# A nanobody against a Xanthomonadales ArsC family reductase

The starting design is a nanobody (VHH) modelled against an ArsC family reductase from a Xanthomonadales bacterium.

Target: MKIFGIKNCDKIKKTILWCAQNQRMCYFHDYRVDGTDEELLNHFLKQHPLEELINKKSTTWRNLSDHEKSNLNKNLVINNPTLLIRPIVENNGEITIGFFPEKW

Starting nanobody: EVQLVESGGGLVQTGDSLRLSCAASGSISRIFDMAWFRQAPGKQRELVARVDLYGITTYADFAKVRFTISRDTAKQTVYLQMSSLRPEDTAVYYCAVNGRFDVYWGQGTQVTVSS

In silico complex, binder last:
Amino acid sequence: MKIFGIKNCDKIKKTILWCAQNQRMCYFHDYRVDGTDEELLNHFLKQHPLEELINKKSTTWRNLSDHEKSNLNKNLVINNPTLLIRPIVENNGEITIGFFPEKW
Amino acid sequence: EVQLVESGGGLVQTGDSLRLSCAASGSISRIFDMAWFRQAPGKQRELVARVDLYGITTYADFAKVRFTISRDTAKQTVYLQMSSLRPEDTAVYYCAVNGRFDVYWGQGTQVTVSS
């Protein structure tokens, strides 16, 4: 079970705990510590459009210019990794956006 | 690429102890979980125990009392100390390491417990 997010996020803590409690082998990727690159985004984009990956409730999103919001692209996300929703979870090849343990 | 080498398996008697080792090598920047799985003949592969990079462990119910997982992060090595072995513990034991998109598996080490 692959978990993508930011270490100190409450939903990430819940997801890591859920993974351990359900006897799953866990992997946690921190967007800031472990990096956000094009390979990671292309992996998510196989199943979800870029717009579905964006946390529009984040301060990072709210601080973007109107031009940046209108021209959302992979490079913008790479340069601003806190735009990404947490958690993103991959289990048995299926990528879910957000905390949905019923799908894991 | 990550390579995993298990060692320490063998033929033992009921009640014996055995220590498995697994060394990870290759292009590994960060290993979050290291784990032991086992597969008995005719059964599905099952988790025995896992340990994360913070030392937090999880055990299968059959392993909670009798088995101990430990990790040496400096050596990239995971250990499984098995005590009070029973014939039902007979299986191939596999080391596993999570990567970002992949799971890496060792070739396995046979553990056979005779009555």
């Amino acid at each position: 079970m692959k978990i993508f997010g930011i270490k100190n996020c409450d939903k990430i803590k819940k997801t890591i705990l859920w993974c351990a409690q359900n006897q799953r082998m866990c992997y946690f990727h921190d967007y800031r510590v472990d990096g956000t690159d094009e390979e990671l985004l292309n992996h998510f984009l196989k199943q979800h459009p870029l717009e579905e990956l964006i946390n529009k409730k984040s301060t990072t999103w709210r601080n973007l210019s109107d031009h940046e919001k209108s021209n959302l692209n992979k490079n913008l996300v790479i340069n601003n990794p806190t735009l990404l929703i947490r958690p993103i979870v991959e289990n048995n090849g299926e990528i879910t956006i957000g905390f949905f343990p019923e799908k894991w | 690429e990550v390579q995993l080498v298990e060692s320490g398996g063998g033929l033992v008697q009921t009640g014996d102890s055995l220590r498995l080792s697994c060394a990870a090598s290759g292009s590994i920047s960060r290993i979050f979980d290291m784990a032991w799985f086992r597969q008995a003949p005719g059964k599905q592969r099952e988790l025995v125990a896992r340990v994360d990079l913070y030392g937090i462990t999880t055990y299968a119910d059959f392993a909670k009392v009798r088995f101990t997982i430990s990790r040496d992060t400096a050596k990239q090595t995971v250990y499984l100390q098995m005590s009070s072995l029973r014939p039902e513990d007979t299986a191939v034991y596999y080391c596993a390491v999570n990567g970002r998109f992949d799971v890496y598996w060792g070739q396995g080490t046979q553990v056979t417990v005779s009555s």

CDR1 and CDR3 lie along the target's M25–F28 stretch, with salt bridges to acidic residues nearby, while CDR2 reaches target K7 and Q23. Numbering is sequential along each chain, not by an antibody scheme. All structures and outcomes come from prediction, with nothing measured in an assay. Each candidate adds nanobody mutations to the incumbent, the best design so far, and is compared with it.

## F32Y/Y54R/R100K

F32 in CDR1 rests on target C26, Y27 and F28, and Y54 in CDR2 hydrogen-bonds to target K7. R100 in CDR3 contacts target Y27 and pairs with D37 and E39. The candidate is expected to be a much weaker binder, with no reliable placement. Arginine beside the target's lysine may be repulsive, though any of the mutations could be responsible.

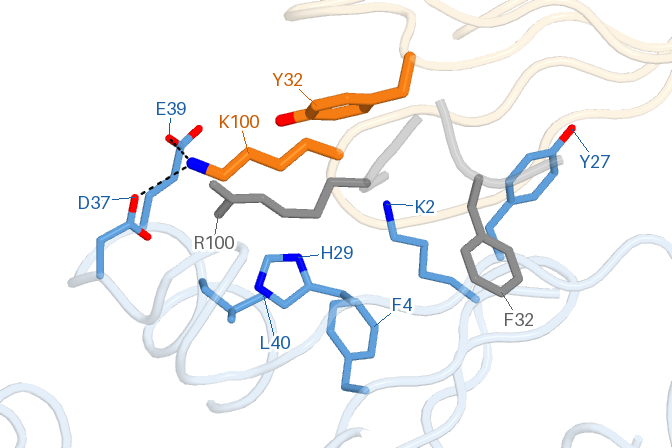
R100K and F32Y near target Y27, D37 and E39, with old side chains gray, new ones orange and target residues blue. These views use one predicted model apiece and draw its polar contacts as dashes; the text follows the consensus of the predictions, so the two can differ.

## D33I/D102N/V103Q

D33 in CDR1 lies against target M25 and C26, hydrogen-bonding to the C26 backbone. In CDR3, D102's backbone bonds to target K2, which V103 only grazes. The modelled interaction gets far weaker. No dependable pose emerges to explain why.

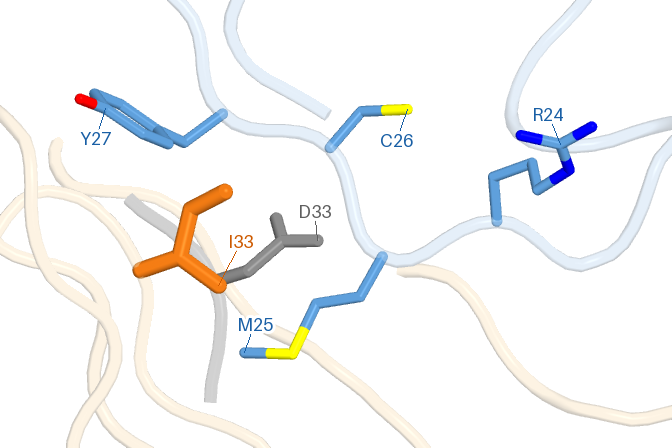
D33I beside target M25 and C26.

## T58S/D102N/V103Q

The same CDR3 pair now accompanies a mutation of T58, which sits against target Q23 in the starting design. This is a better predicted binder and becomes the incumbent. S58 keeps the Q23 contact and hydrogen-bonds to the target's A20 backbone, while nanobody R50 engages target A20 and R24. These additions may outweigh CDR3's lost hydrogen bonds to target K2 and C26. N102 and Q103 hardly touch the target.

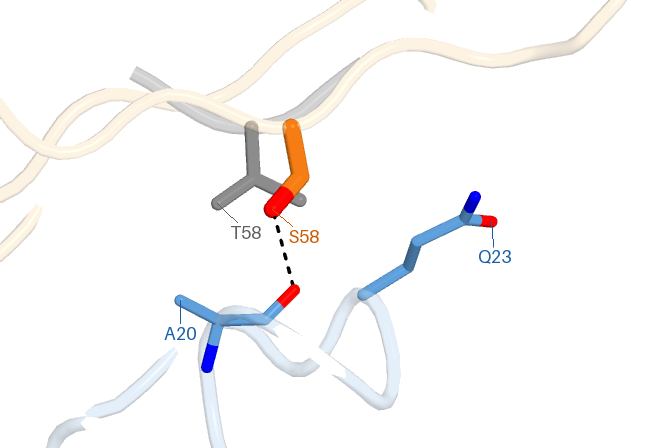
T58S beside target A20 and Q23.

## F32W/D52L/Y59R

F32 now covers target I16 as well as C26–F28. In CDR2, D52 brushes target I16, and Y59's backbone bonds to target Q23. The result is a large predicted loss, without a credible pose. Tryptophan may fit poorly where phenylalanine sits, but its effect is not isolated.

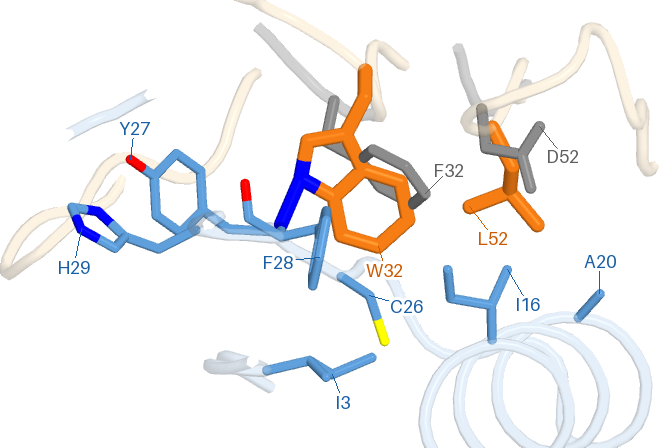
F32W and D52L near target I16, C26 and F28.

## S29K/F32M/Y54V/Y59N

Besides F32 and Y59, this candidate changes two light contacts: S29 with target Y27 and D34, and Y54 with target K7, I16 and F28. Predicted binding is much weaker, and the placement is uncertain. Flexible methionine may be a poor substitute for a flat ring on the target's hydrophobic patch.

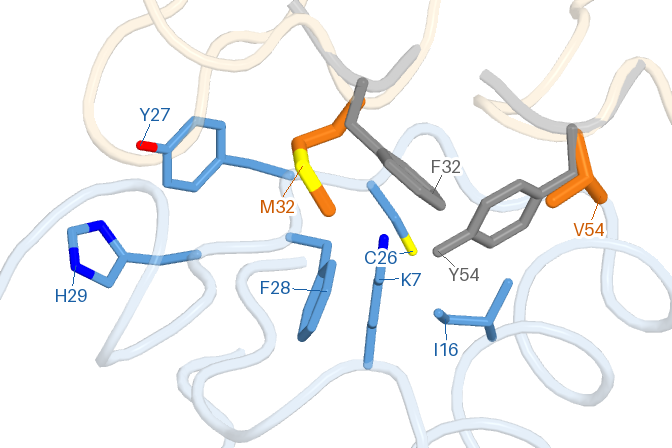
F32M and Y54V on the incumbent's pose, near target K7, I16 and F28.

## A35G/S58R/Y59K/F101L

A35 touches target M25, S58 and Y59 hold the target's A20/Q23 region, and F101 lies on target E39, L40 and H43. This is a far poorer predicted binder, with no trustworthy pose. Arginine may crowd the small serine's site, and glycine removes a methyl group from the M25 contact.

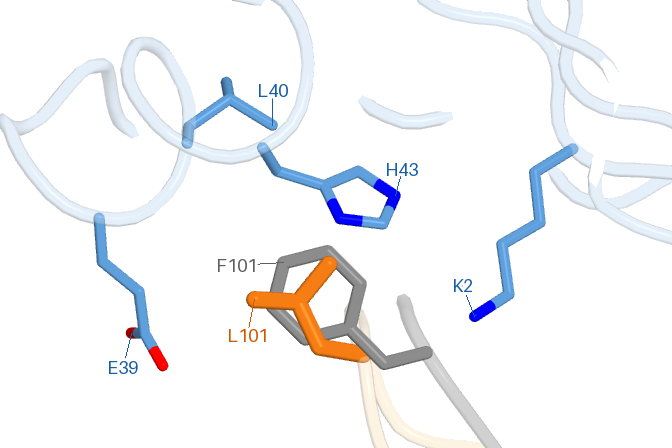
F101L near target E39, L40 and H43.

## F32R/D33T/S58E/R100D

F32 and D33 cover the target around C26, S58 bonds to the target's A20 backbone, and R100 pairs with target D37 and E39. The modelled interaction weakens sharply, leaving no reliable pose. Plausible causes include a charge on the hydrophobic patch and an aspartate facing acidic partners.

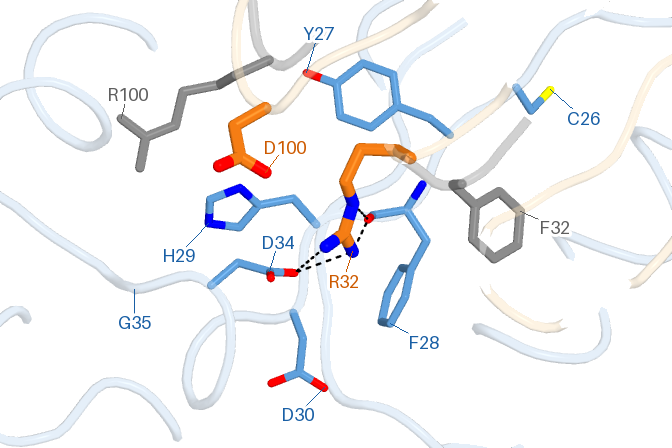
R100D and F32R near target F28, D30 and D34.

## S58I/N98M/R100W/F101Q

S58 and N98 hydrogen-bond to the target backbone at A20 and M25, respectively. R100 and F101 meet the target around E39. A large predicted loss follows. I58 touches target A20, M98 spreads over M1 and M25–Y27, and W100 lies on Y27 and H29, while Q101 barely reaches the target. This packing apparently cannot replace the lost salt bridges and hydrogen bonds, including Y59's to target Q23.

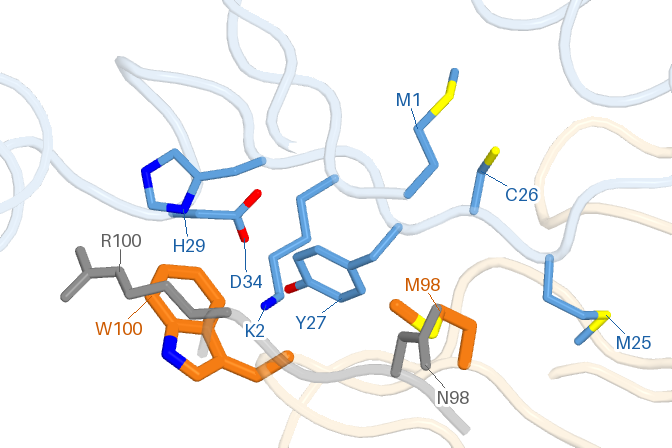
R100W and N98M near target M25, Y27 and H29.

## D33I/L53F

D33 contacts target M25 and C26, with a hydrogen bond to the latter, while L53 in CDR2 has no consistent partner. The candidate is expected to be a stronger binder, and both mutations carry forward. I33 keeps the packing without the bond, and F53 settles against target K7, I16 and F28. Nanobody F37 and R50 also gain contact with target M25.

Wider hydrophobic coverage probably helps. D33I also appeared in an earlier predicted loss, so its value may depend on the accompanying mutations.

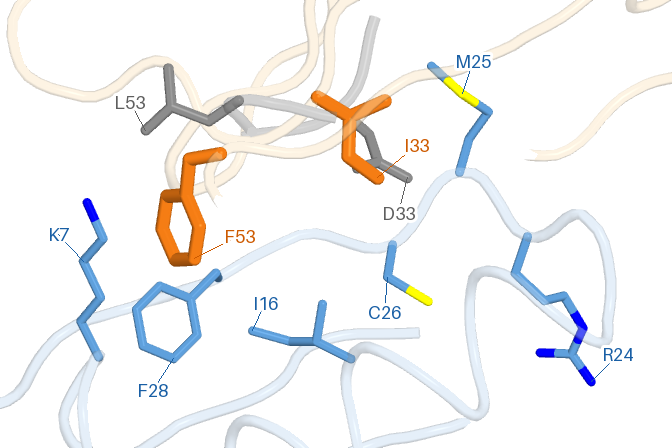
D33I and L53F near target I16, M25, C26 and F28.

## R50Y/N98G

R50 in CDR2 lies across target A20 and M25 and bonds to the R24 backbone. N98 bonds to the target's M25 and C26 backbone and contacts M25 and Y27. The modelled interaction gets much weaker. Y50 keeps only M25, G98 just grazes Y27, and the pose shifts, taking F32 off target I16 and C26. The lost backbone bonds may have held the nanobody in register.

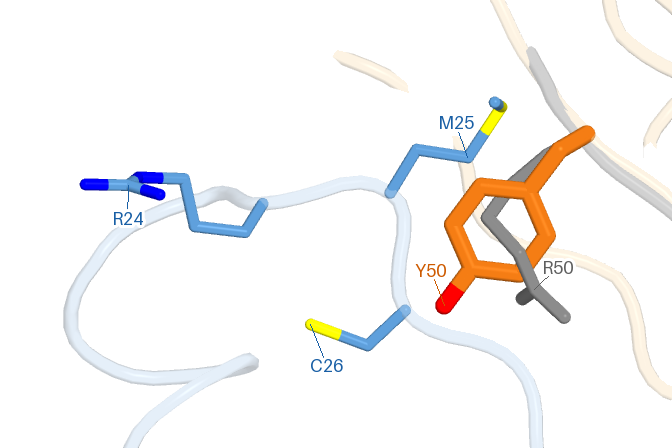
R50Y near target R24, M25 and C26, with the incumbent laid onto the new pose.

## Y59L/N98G

Here the mutation of N98 is paired with one at Y59, whose backbone bonds to target Q23. The candidate is expected to bind far more weakly and cannot be placed with confidence. Both N98G candidates lose, suggesting that the asparagine's amide matters, although neither tests it alone.

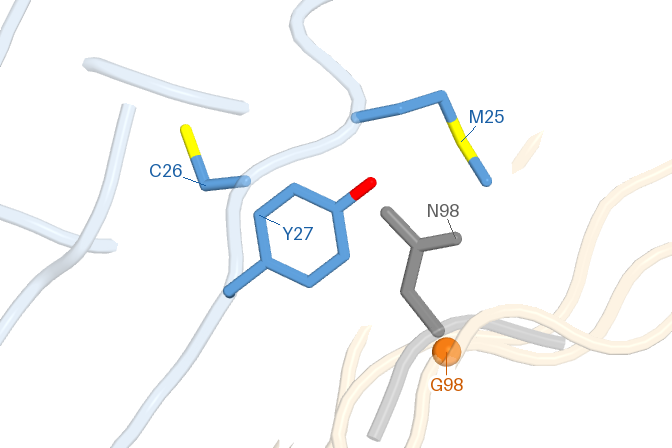
N98G on the incumbent's pose, beside target M25, C26 and Y27.

## R30T/Y54F/I56M/S58Y

R30 in CDR1 touches target V33 and pairs with D34. Y54 bonds to the target's K7 backbone and contacts K7, K13 and I16. I56 rests on target L17 and A20, and S58 bonds to A20. This is a much poorer predicted binder, lacking a dependable pose. Losing the salt bridge or crowding the helix with Y58 could explain it.

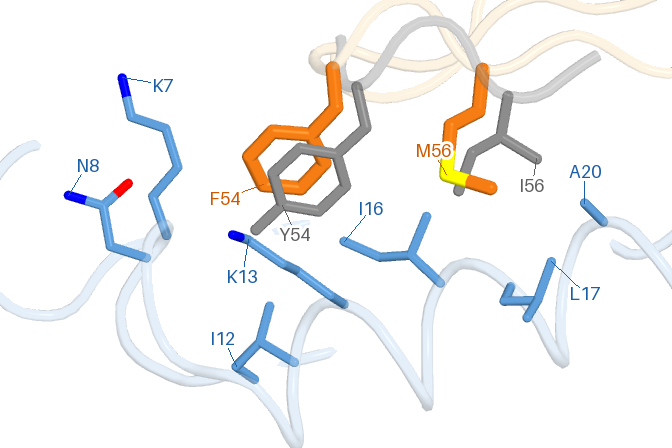
Y54F and I56M near target K7, I16, L17 and A20.

## I33A/F53Y/Y54D/I56E

I33 covers target M25 and C26, F53 and Y54 meet target K7 and I16, and I56 covers target L17 and A20. The predicted loss is large, and no convincing pose remains. Shrinking I33 while making F53 and I56 more polar probably undermines the hydrophobic packing.

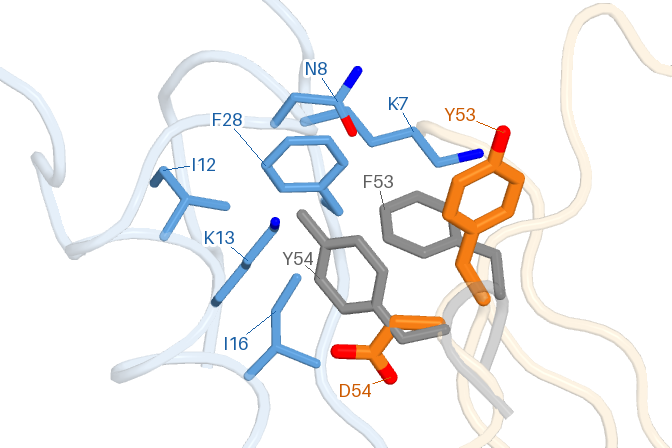
Y54D and F53Y on the incumbent's pose, near target K7, I16 and F28.

## Y54E/T57I/G99A/F101L

Y54 lies along target K7, K13 and I16, while T57 makes no lasting contact. G99 skims target Y27 and F28, and F101 now rests on target K2, F4 and H29. The modelled interaction gets stronger, making this the incumbent.

E54 only brushes target K7, I57 and A99 have no steady partners, and L101 keeps K2 and H29. R100 gains a salt bridge to target D34, which may help, but packing is lost elsewhere and the contacts do not fully explain the gain.

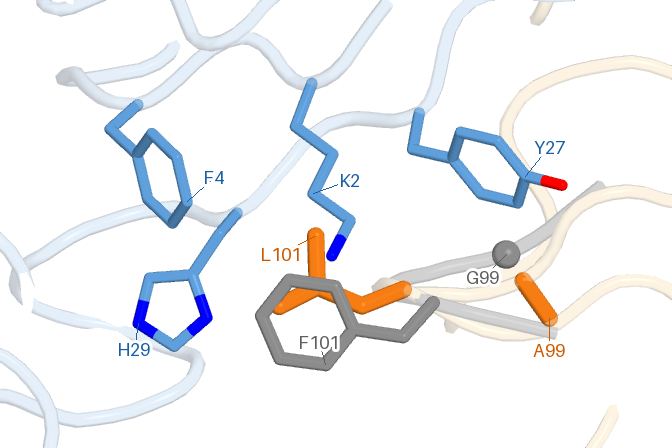
F101L and G99A near target K2, F4, Y27 and H29.

## R30I/S58T/R100Q

R30 and R100 both pair with target D34, and S58 bonds to the target's A20 backbone. The candidate is expected to be a far weaker binder, with an unreliable pose. Removing both positive partners of D34 is a likely cause, though restoring threonine at position 58 may contribute.

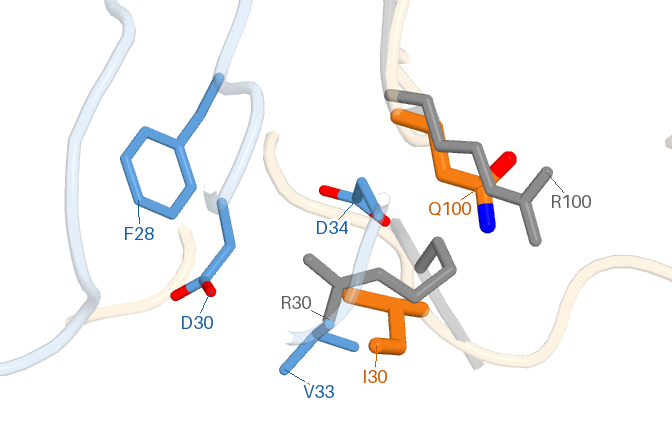
R30I and R100Q on the incumbent's pose, near target V33 and D34.

## R30Y/R50F

R30 contacts target V33 and D34, while R50 lies on target A20 and M25. Predicted binding drops steeply, and the model finds no secure placement. Tyrosine cannot form the salt bridge, and a rigid ring may fit less well than R50's flexible chain.

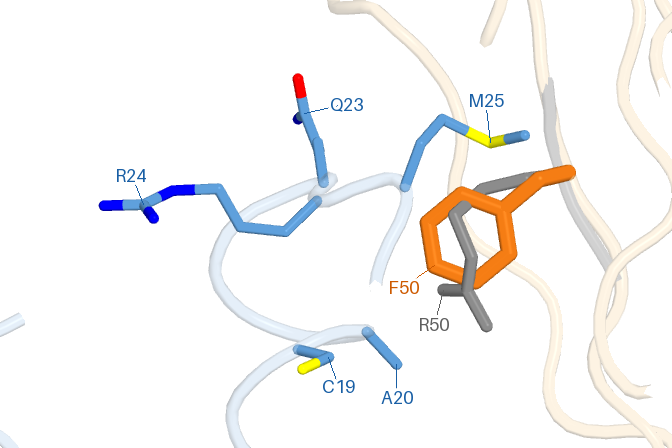
R50F on the incumbent's pose, near target A20 and M25.

## Y59F/L101R

Y59's backbone bonds to target Q23, and L101 sits against target K2 and H29. The outcome is a large predicted loss. F59 keeps the bond, but R101 has no stable contact, and F32 comes away from target I16, C26 and Y27. Repulsion between R101 and target K2 may unsettle the interface.

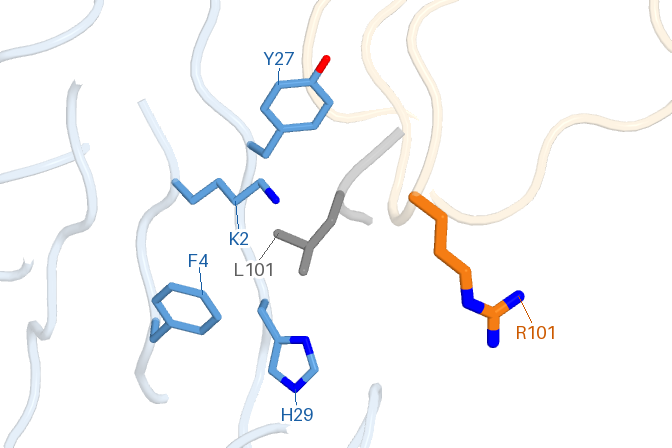
L101R near target K2 and H29.

## F32Q/F53I

F32 and F53 share target I16 and F28, with F32 also reaching C26 and Y27, and F53 reaching K7. The candidate is a far poorer predicted binder, without a reliable pose. Removing both rings probably leaves this patch poorly covered.

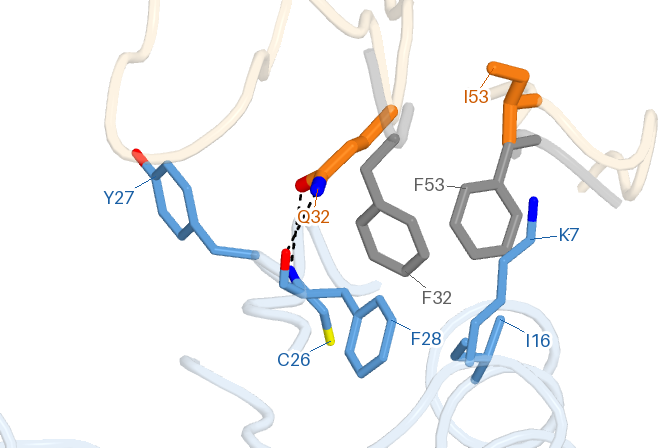
F32Q and F53I near target I16, Y27 and F28.

## The resulting design

The best design carries D33I/L53F/Y54E/T57I/T58S/G99A/F101L/D102N/V103Q. It is expected to be a far stronger binder than the start, and its interface is modelled with confidence.

Final nanobody: EVQLVESGGGLVQTGDSLRLSCAASGSISRIFIMAWFRQAPGKQRELVARVDFEGIISYADFAKVRFTISRDTAKQTVYLQMSSLRPEDTAVYYCAVNARLNQYWGQGTQVTVSS

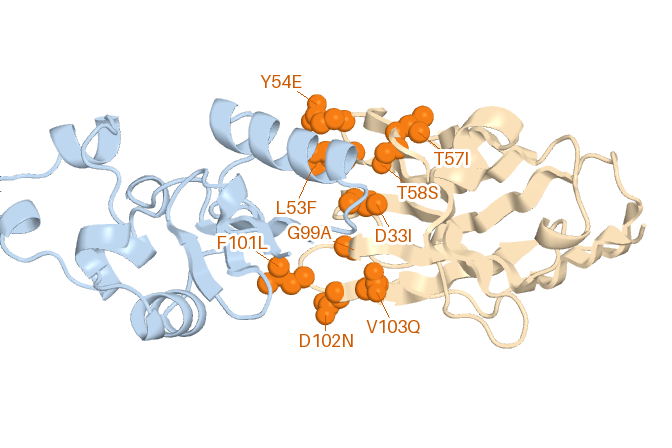
The final complex, with the target pale blue, the nanobody pale orange and side chains that differ from the start as orange spheres.

## What the predictions favor

Mutations always came in groups, so preferences at single positions are inferences. The predictions favor hydrophobic cover at the center: nanobody F32 and F53 over target I16 and F28, I33, A35 and F37 around target M25, and I56 on target L17 and A20. R50's long chain bridges target A20 and M25.

Around that center, they favor a small hydrogen-bonding S58 at the target's A20 backbone, N98's amide at the M25/C26 backbone, and Y59's backbone bond to target Q23. Arginines at nanobody positions 30 and 100 suit target D34, and a nonpolar residue at 101 suits target K2 and H29.

Every candidate replacing R30, F32, R50, Y59, N98 or R100 is a large predicted loss. The predictions also argue against bulk at position 58, positive charge beside target K2, and trading hydrogen bonds and salt bridges for packing wholesale.